The starting design is an 88-residue minibinder that lays its first two helices, and the loop between them, against carbon monoxide dehydrogenase subunit G from Candidatus Sysuiplasma superficiale. Every structure and binding outcome described here comes from computation, not measurement.

Target: MKFTGEFEVKADAGSVFDFLTDAHRMASLVPDVENMEVTESGDIRMTVRVGLSFIKGRFNLRMRILNRIPKSHAEIQGNGSGSGSSVDFHGYCDISEEQGRSRVKWSADVTIGGLAATMGSRMVQNASEKYIAQLVESFRKAFEK

Starting design: SKKKARKLKRFKDVINRAEGLIEYVREHDDTDVELLKDEIQFAKRLIGRLKKARKDPDVRSKKNDKQAKKTIKGLRKSLKKLKRLLAQ

Predicted complex (target, then binder):
């Protein structure tokens, strides 16, 4: 299942790229992170409590940032599991800059497994869109002021 | 046993998902027809799984039966609201 979008922030592309590729700063945007670790190999492991839509519970996430092009592009690939459900995801961001503002175009491919996979496609799409919208808004707010 | 433990974990997962749906439906009045249809179908599937769990000797207990009955009642209440919203 694919999701796409774009947004603008009042910041240069370098600052946006650095934020997007900083595991600790990005984790600060995720609500209710119980723990977070970056291994020596650069793998990111997180435990989060999700209370979005009908999806709630403790999820263990593993992810890695890859294919970095400074100021321009980054990708993320990972998986998670919790409460009888699983997720696999791969996403990327493309960053462009004009006059001190950056436009971020993003794409995510999400595969849901386990108990959550028995939901209809509209339920999955609606829950995912709401969760993603919250993350995008939190990211945008980090550059306000 | 491993089989019994796996079934008990699966039961707990179904309960948790159902409680999430019950809470969501209580707090939201969705208007999208296809979303409402999906929510109704999922609630029905959860009820079916809980009814099966009540009959399974590897899951059945006084505690689990009481919890399943309570959760089924909540899902039925959710279904009533969802069907009302769909009829609007």

The binder's helix 1 runs past the target's Ser53, Phe54 and Lys56 and its Ser83 to Ser85 stretch. Helix 2 lies along the target's largely helical segment from Leu115 to Asn126. Substitutions are always in the binder, and each round tests them on the working design, the best so far.

## Round 1: L35F

Leu35, in helix 2, packs against the target's Arg122, Met123 and Asn126. Judged against the working design, L35F is predicted to diminish binding greatly. No reliable pose emerges, and the rigid ring may be too bulky for this spot.

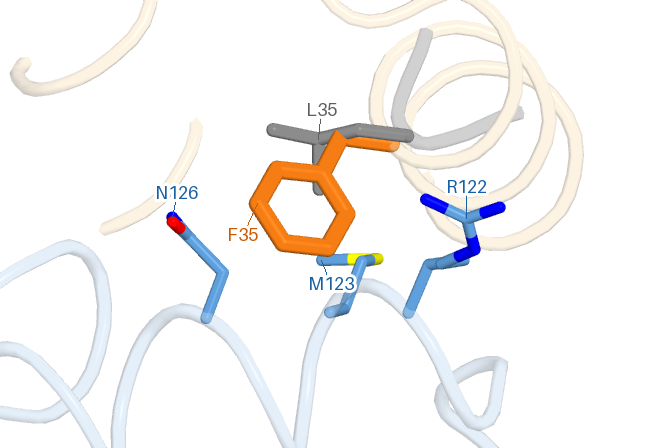
L35F overlaid on the earlier pose by target Arg122, Met123 and Asn126, with the old side chain gray, the new one orange and target residues blue. These views use one predicted model apiece and draw its polar contacts as dashes; a bond that most other predictions lack is treated as absent in the text.

## Round 2: D32W

Asp32, in the loop, forms a salt bridge with the target's Arg122. The D32W variant is predicted to be far less able to bind. It has no dependable pose, plausibly because tryptophan cannot replace the charge pairing.

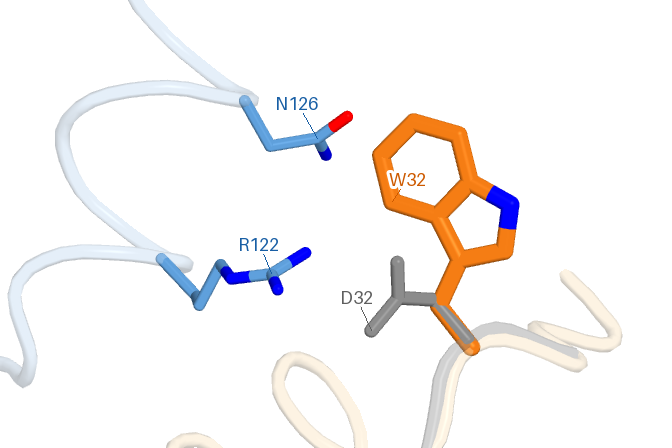
D32W overlaid on the earlier pose near target Arg122 and Asn126.

## Round 3: N16G+D38W

Asn16, in helix 1, only grazes the target's Lys56. Asp38, in helix 2, packs on the target's Gly120 and Met123 and hydrogen-bonds to the backbone of its Ser121 and Arg122. The computed call for N16G+D38W is much weaker binding, with no credible pose. Tryptophan cannot accept those hydrogen bonds and glycine tends to loosen helices, so either could be responsible.

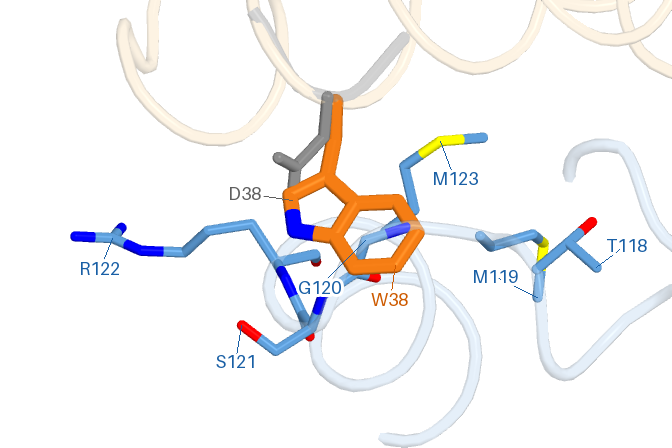
D38W overlaid on the earlier pose beside target Thr118 through Met123.

## Round 4: L35D

Leu35 is again the site, lying against the target's Arg122, Met123 and Asn126. The L35D variant's affinity is estimated to be far below the working design's, and its placement is uncertain. Despite the nearby arginine, a short, charged side chain seems a poor substitute for leucine's nonpolar packing.

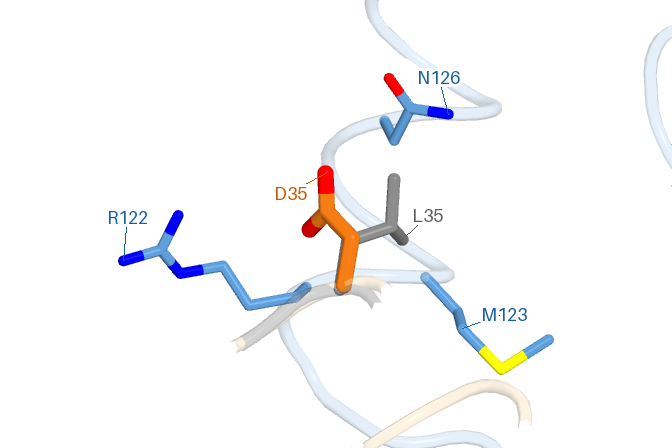
L35D overlaid on the earlier pose by target Arg122, Met123 and Asn126.

## Round 5: L21Y

Leu21, in helix 1, rests on the target's Phe54. The predicted verdict on L21Y is that binding worsens. The variant cannot be placed with confidence; perhaps tyrosine crowds the target's ring or the binder's own helices.

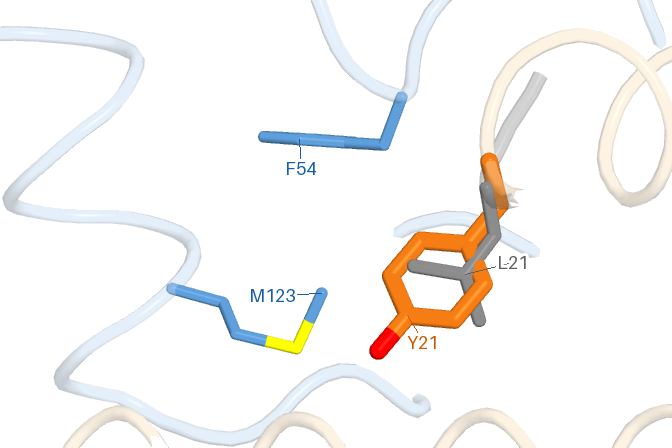
L21Y near target Phe54 and Met123.

## Round 6: G20S+R49M

Gly20, in helix 1, barely reaches the target's Phe54 and Lys56, while Arg49, in helix 2, packs on its Leu115. Against the working design, G20S+R49M confers improved predicted binding.

Ser20 now packs on the target's Lys56, and Met49 keeps the Leu115 contact. Elsewhere, Asp38 gains packing on the target's Arg122 and Leu21 loses its contact with Phe54. Serine may fill a small gap and steady the helix, while methionine offers leucine an uncharged partner, but their shares cannot be separated. Both join the working design.

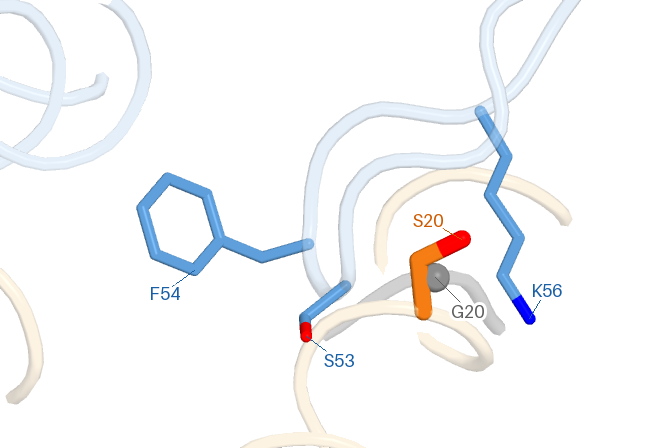
G20S near target Ser53, Phe54 and Lys56.

## Round 7: E39A

Glu39, in helix 2, packs on the target's Met123. The E39A variant is expected to bind about as well as the working design. Ala39 hardly touches that methionine, and Asp38 loses its packing on the target's Arg122. Shedding a charge beside a nonpolar residue may offset the lost contact. Glu39 stays.

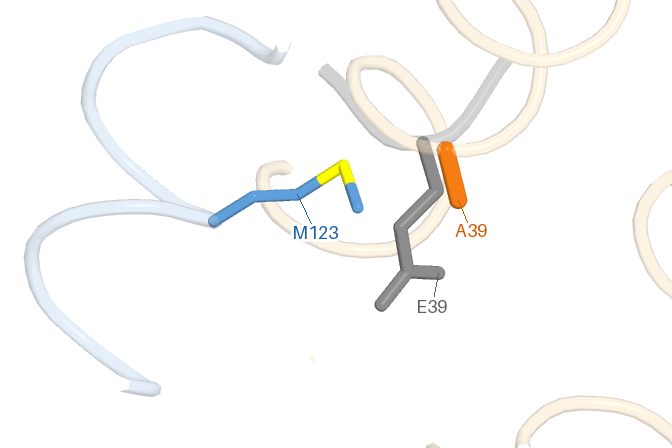
E39A beside target Met123.

## Round 8: F42Y

Phe42, in helix 2, sits on the target's Thr118, Met119 and Met123. For F42Y, the computed call is weakened binding. Tyr42 touches the same residues, so the contacts do not explain the loss, though a hydroxyl may be unwelcome among methionines.

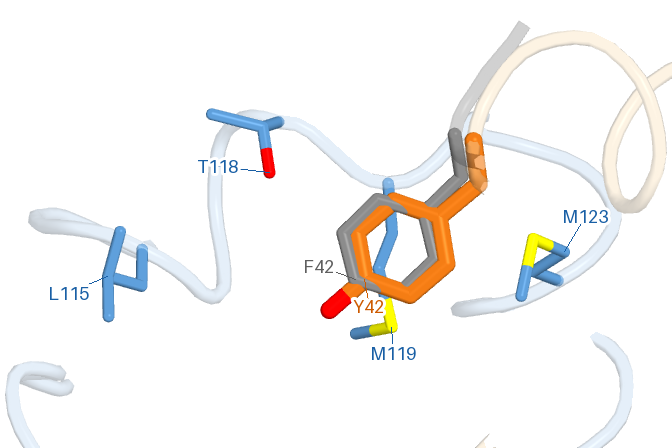
F42Y among target Leu115, Thr118, Met119 and Met123.

## Round 9: R17M

In the working design, Arg17 of helix 1 hydrogen-bonds to the target's Ser85 and Lys56 backbone, and packs on its Leu115. The R17M variant's affinity is estimated to be higher.

Met17 gives up the hydrogen bonds and packs on the target's Leu115 and Ala116, while Asp38 loses its packing on Arg122. Burying a charge is costly, and arginine's hydrogen bonds may not have repaid that cost on this nonpolar patch. R17M is carried forward.

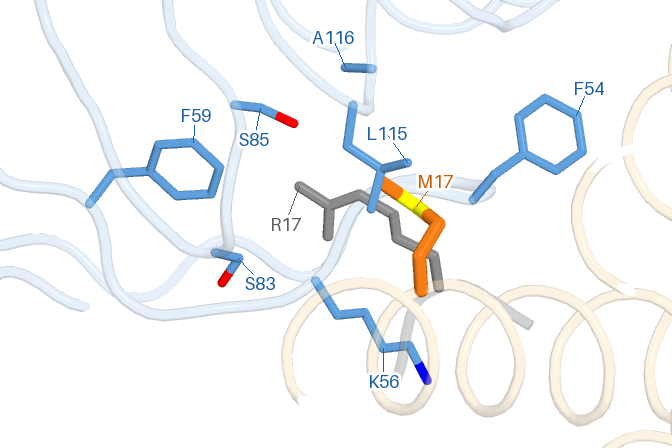
R17M near target Phe54, Lys56, Ser83, Ser85, Leu115 and Ala116.

## Round 10: R10W+Y24T

In helix 1, Arg10 just brushes the target's Leu115, and Tyr24 packs on its Ser53 and Phe54. The modelled verdict on R10W+Y24T is worse binding. Trp10 packs on the target's Leu115, but Thr24 holds only Phe54, and Met17 loses Ala116. Losing tyrosine's broad ring is a plausible cause, although neither substitution is tested alone.

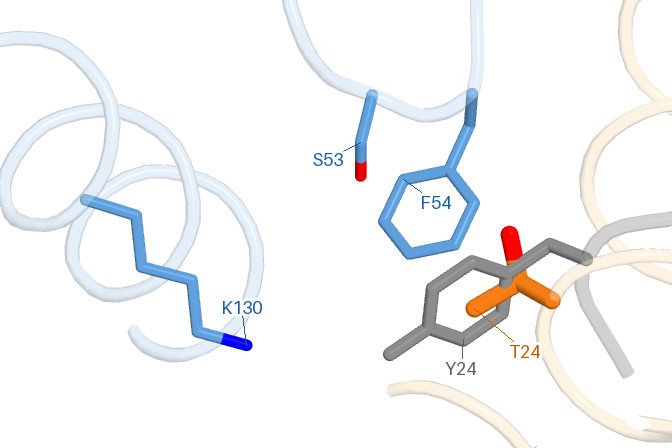
Y24T near target Ser53, Phe54 and Lys130.

## Round 11: R45Y

Arg45, in helix 2, hydrogen-bonds to the backbone of the target's Thr118. Compared with the working design, R45Y brings no real change in predicted binding. Tyr45 packs on that threonine instead, and Met49 loses contact with the target's Leu115. The exchanges appear to cancel, and Arg45 stays.

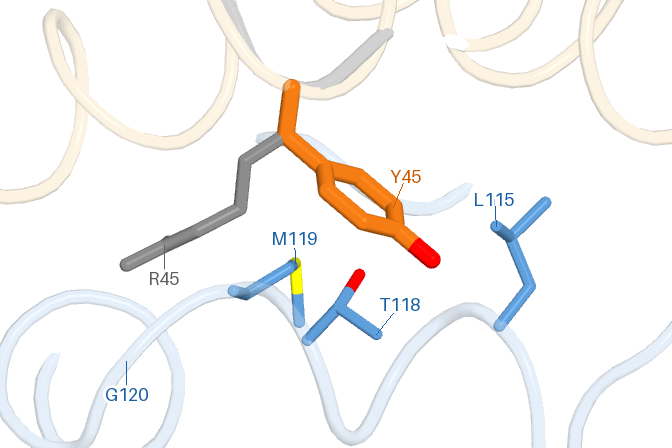
R45Y near target Leu115, Thr118, Met119 and Gly120.

## Round 12: L35M+D38L

Leu35 packs on the target's Arg122, Met123 and Asn126, while Asp38 meets its Gly120 and Met123 and hydrogen-bonds to the Ser121 and Arg122 backbone. L35M+D38L is expected to leave the binder much less able to bind.

Met35 only skims the target's Met123 and Asn126, and Leu38 packs on Arg122 and Met123 without hydrogen bonds. The salt bridge to the target's Arg122 passes from Asp32 to Glu34, Phe42 trades the target's Met123 for Phe54, and Met17 loses Ala116. Such scattered changes suggest that the binder shifts on the target.

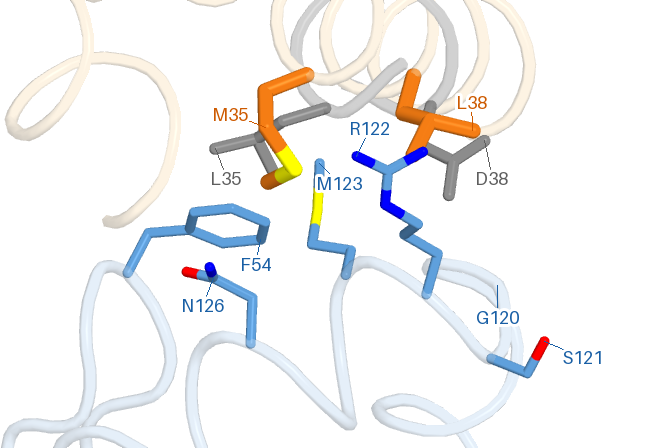
L35M+D38L near target Phe54, Gly120 through Met123, and Asn126.

## Round 13: D13N

Asp13, in helix 1, packs on the target's Ser83 and Gly84 and hydrogen-bonds to the Gly84 backbone. The computed call for D13N is essentially unchanged binding. Asn13 keeps only the Ser83 contact, so that hydrogen bond seems to contribute little. Asp13 is retained.

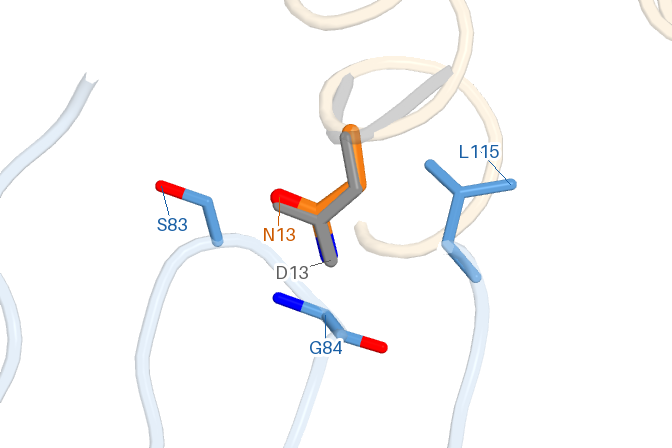
D13N near target Ser83, Gly84 and Leu115.

## Round 14: E34D

Glu34, in helix 2, makes glancing contact with the target's Arg122. The E34D variant's affinity is estimated to be close to the working design's. Asp34 packs on the arginine without forming a salt bridge, and either acid seems to serve. Glu34 remains.

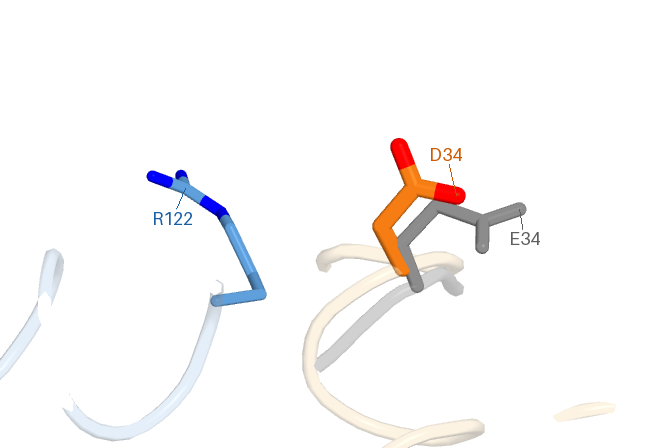
E34D beside target Arg122.

## Round 15: E39Q

Glu39 still lies against the target's Met123. The predicted verdict on E39Q is improved binding. Gln39 packs on both Met123 and Phe54 of the target. Alanine also removed the charge but brought no gain, so the likely advantage is being neutral while still long enough to reach these nonpolar residues. E39Q enters the working design.

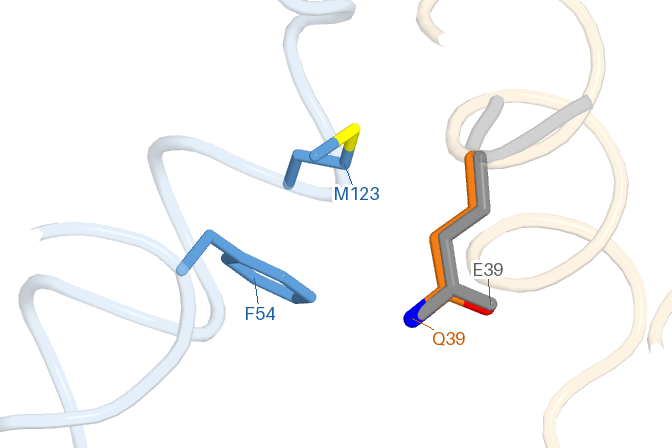
E39Q near target Phe54 and Met123.

## Round 16: D32L+E34Q

Asp32 forms its salt bridge with the target's Arg122, on which Glu34 now packs. Set against the working design, D32L+E34Q sharply diminishes predicted binding and yields no trustworthy pose. Both negative charges are gone. Round 2 makes Asp32 a likely cause, but a contribution from E34Q cannot be excluded.

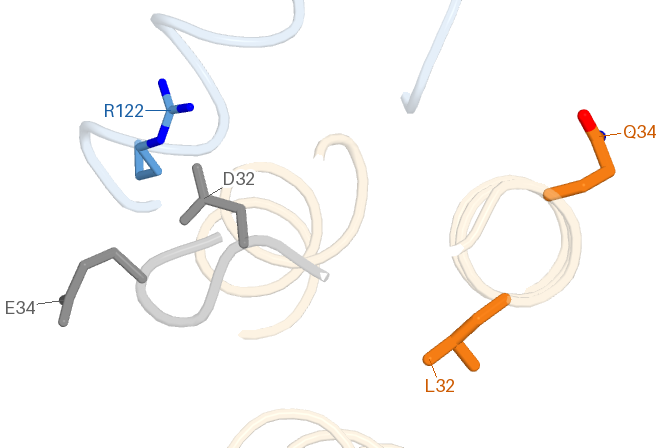
D32L+E34Q overlaid on the earlier pose beside target Arg122.

## Round 17: D38L

Asp38 now packs on the target's Gly120, Arg122 and Met123, with its backbone hydrogen bonds to Ser121 and Arg122 intact. D38L is predicted to leave the binder far less able to bind, with no convincing pose.

This round isolates position 38. Leucine is close to aspartate in shape but cannot accept hydrogen bonds. The carboxylate probably caps exposed backbone NH groups where a stretch of target helix begins, a job that nonpolar packing cannot do.

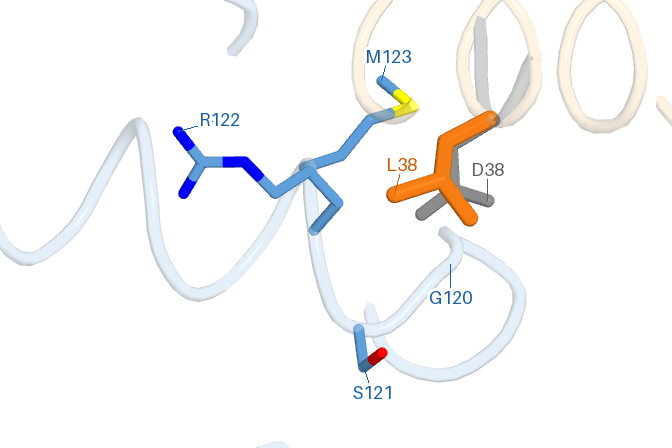
D38L overlaid on the earlier pose by target Gly120 through Met123.

## Round 18: D13Y+D38F

Asp13 hydrogen-bonds to the backbone of the target's Gly84, and Asp38 to that of its Ser121 and Arg122. The computed call for D13Y+D38F is greatly weakened binding, and the pose is unresolved. Given round 17, losing Asp38 could be enough, which leaves the effect of Tyr13 unknown.

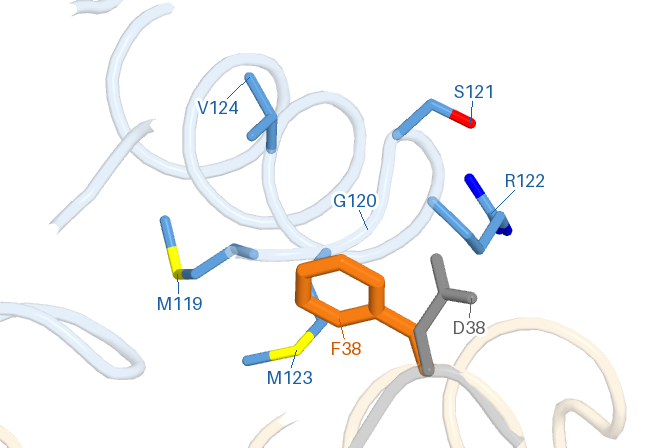
D38F overlaid on the earlier pose beside target Met119 through Val124.

## Round 19: D38S+F42W

Asp38 holds the target's backbone at Ser121 and Arg122, and Phe42 covers its Thr118, Met119 and Met123. The D38S+F42W variant's affinity is estimated to be lower than the working design's.

Ser38 packs on the target's Arg122 and Met123 but loses Gly120 and the hydrogen bonds, while Trp42 keeps phenylalanine's partners. The loss is milder than with other replacements of Asp38, perhaps because serine is small and polar, though tryptophan's part is not isolated.

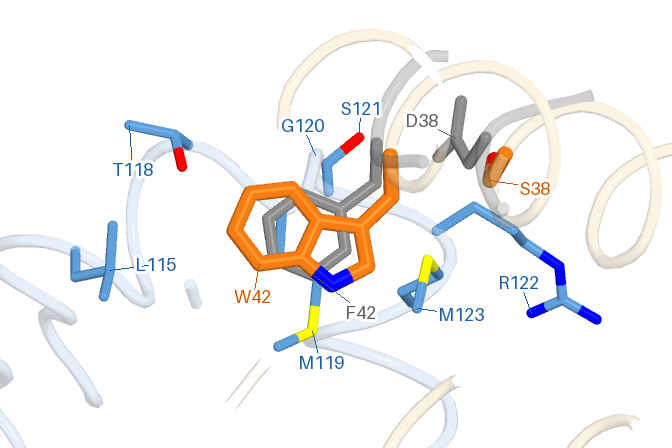
D38S+F42W near target Leu115 and Thr118 through Met123.

## What this target wants

The best design carries R17M+G20S+E39Q+R49M. It is predicted to bind far better than the starting design, with a confidently modelled interface.

Final design: SKKKARKLKRFKDVINMAESLIEYVREHDDTDVELLKDQIQFAKRLIGMLKKARKDPDVRSKKNDKQAKKTIKGLRKSLKKLKRLLAQ

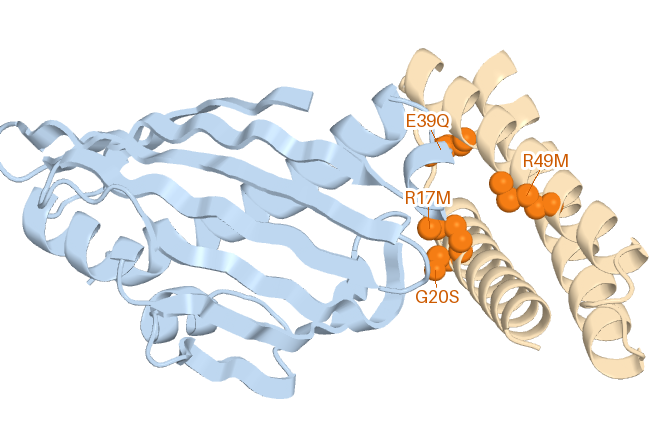
The final complex, with the target pale blue, the binder pale orange and side chains that differ from the start as orange spheres.

The predictions favor two acidic anchors in the binder: Asp38 against the backbone of the target's Ser121 and Arg122, and Asp32 paired with the Arg122 side chain. Every variant lacking either fares worse. Nearby, they favor leucine at 35 and phenylalanine at 42, both against the target's Met123, with a long, neutral glutamine at 39 reaching Met123 and Phe54.

Around the target's Leu115, the predictions favor nonpolar side chains, with methionine replacing arginine at binder position 17 and, on paired evidence only, at 49. Ser20, from the same pair, meets the target's Lys56, which also forms a salt bridge with the untested Glu23. Tyr24 appears worth keeping, as it covers the target's Ser53 and Phe54 and hydrogen-bonds to Lys130 in the final model.

Binder positions 13, 34 and 45 tolerate asparagine, aspartate and tyrosine respectively, without predicted gain. The changes to avoid, by these predictions, are nonpolar replacements for the acidic anchors, a ring or an acid at 35, and tyrosine at 21 or 42.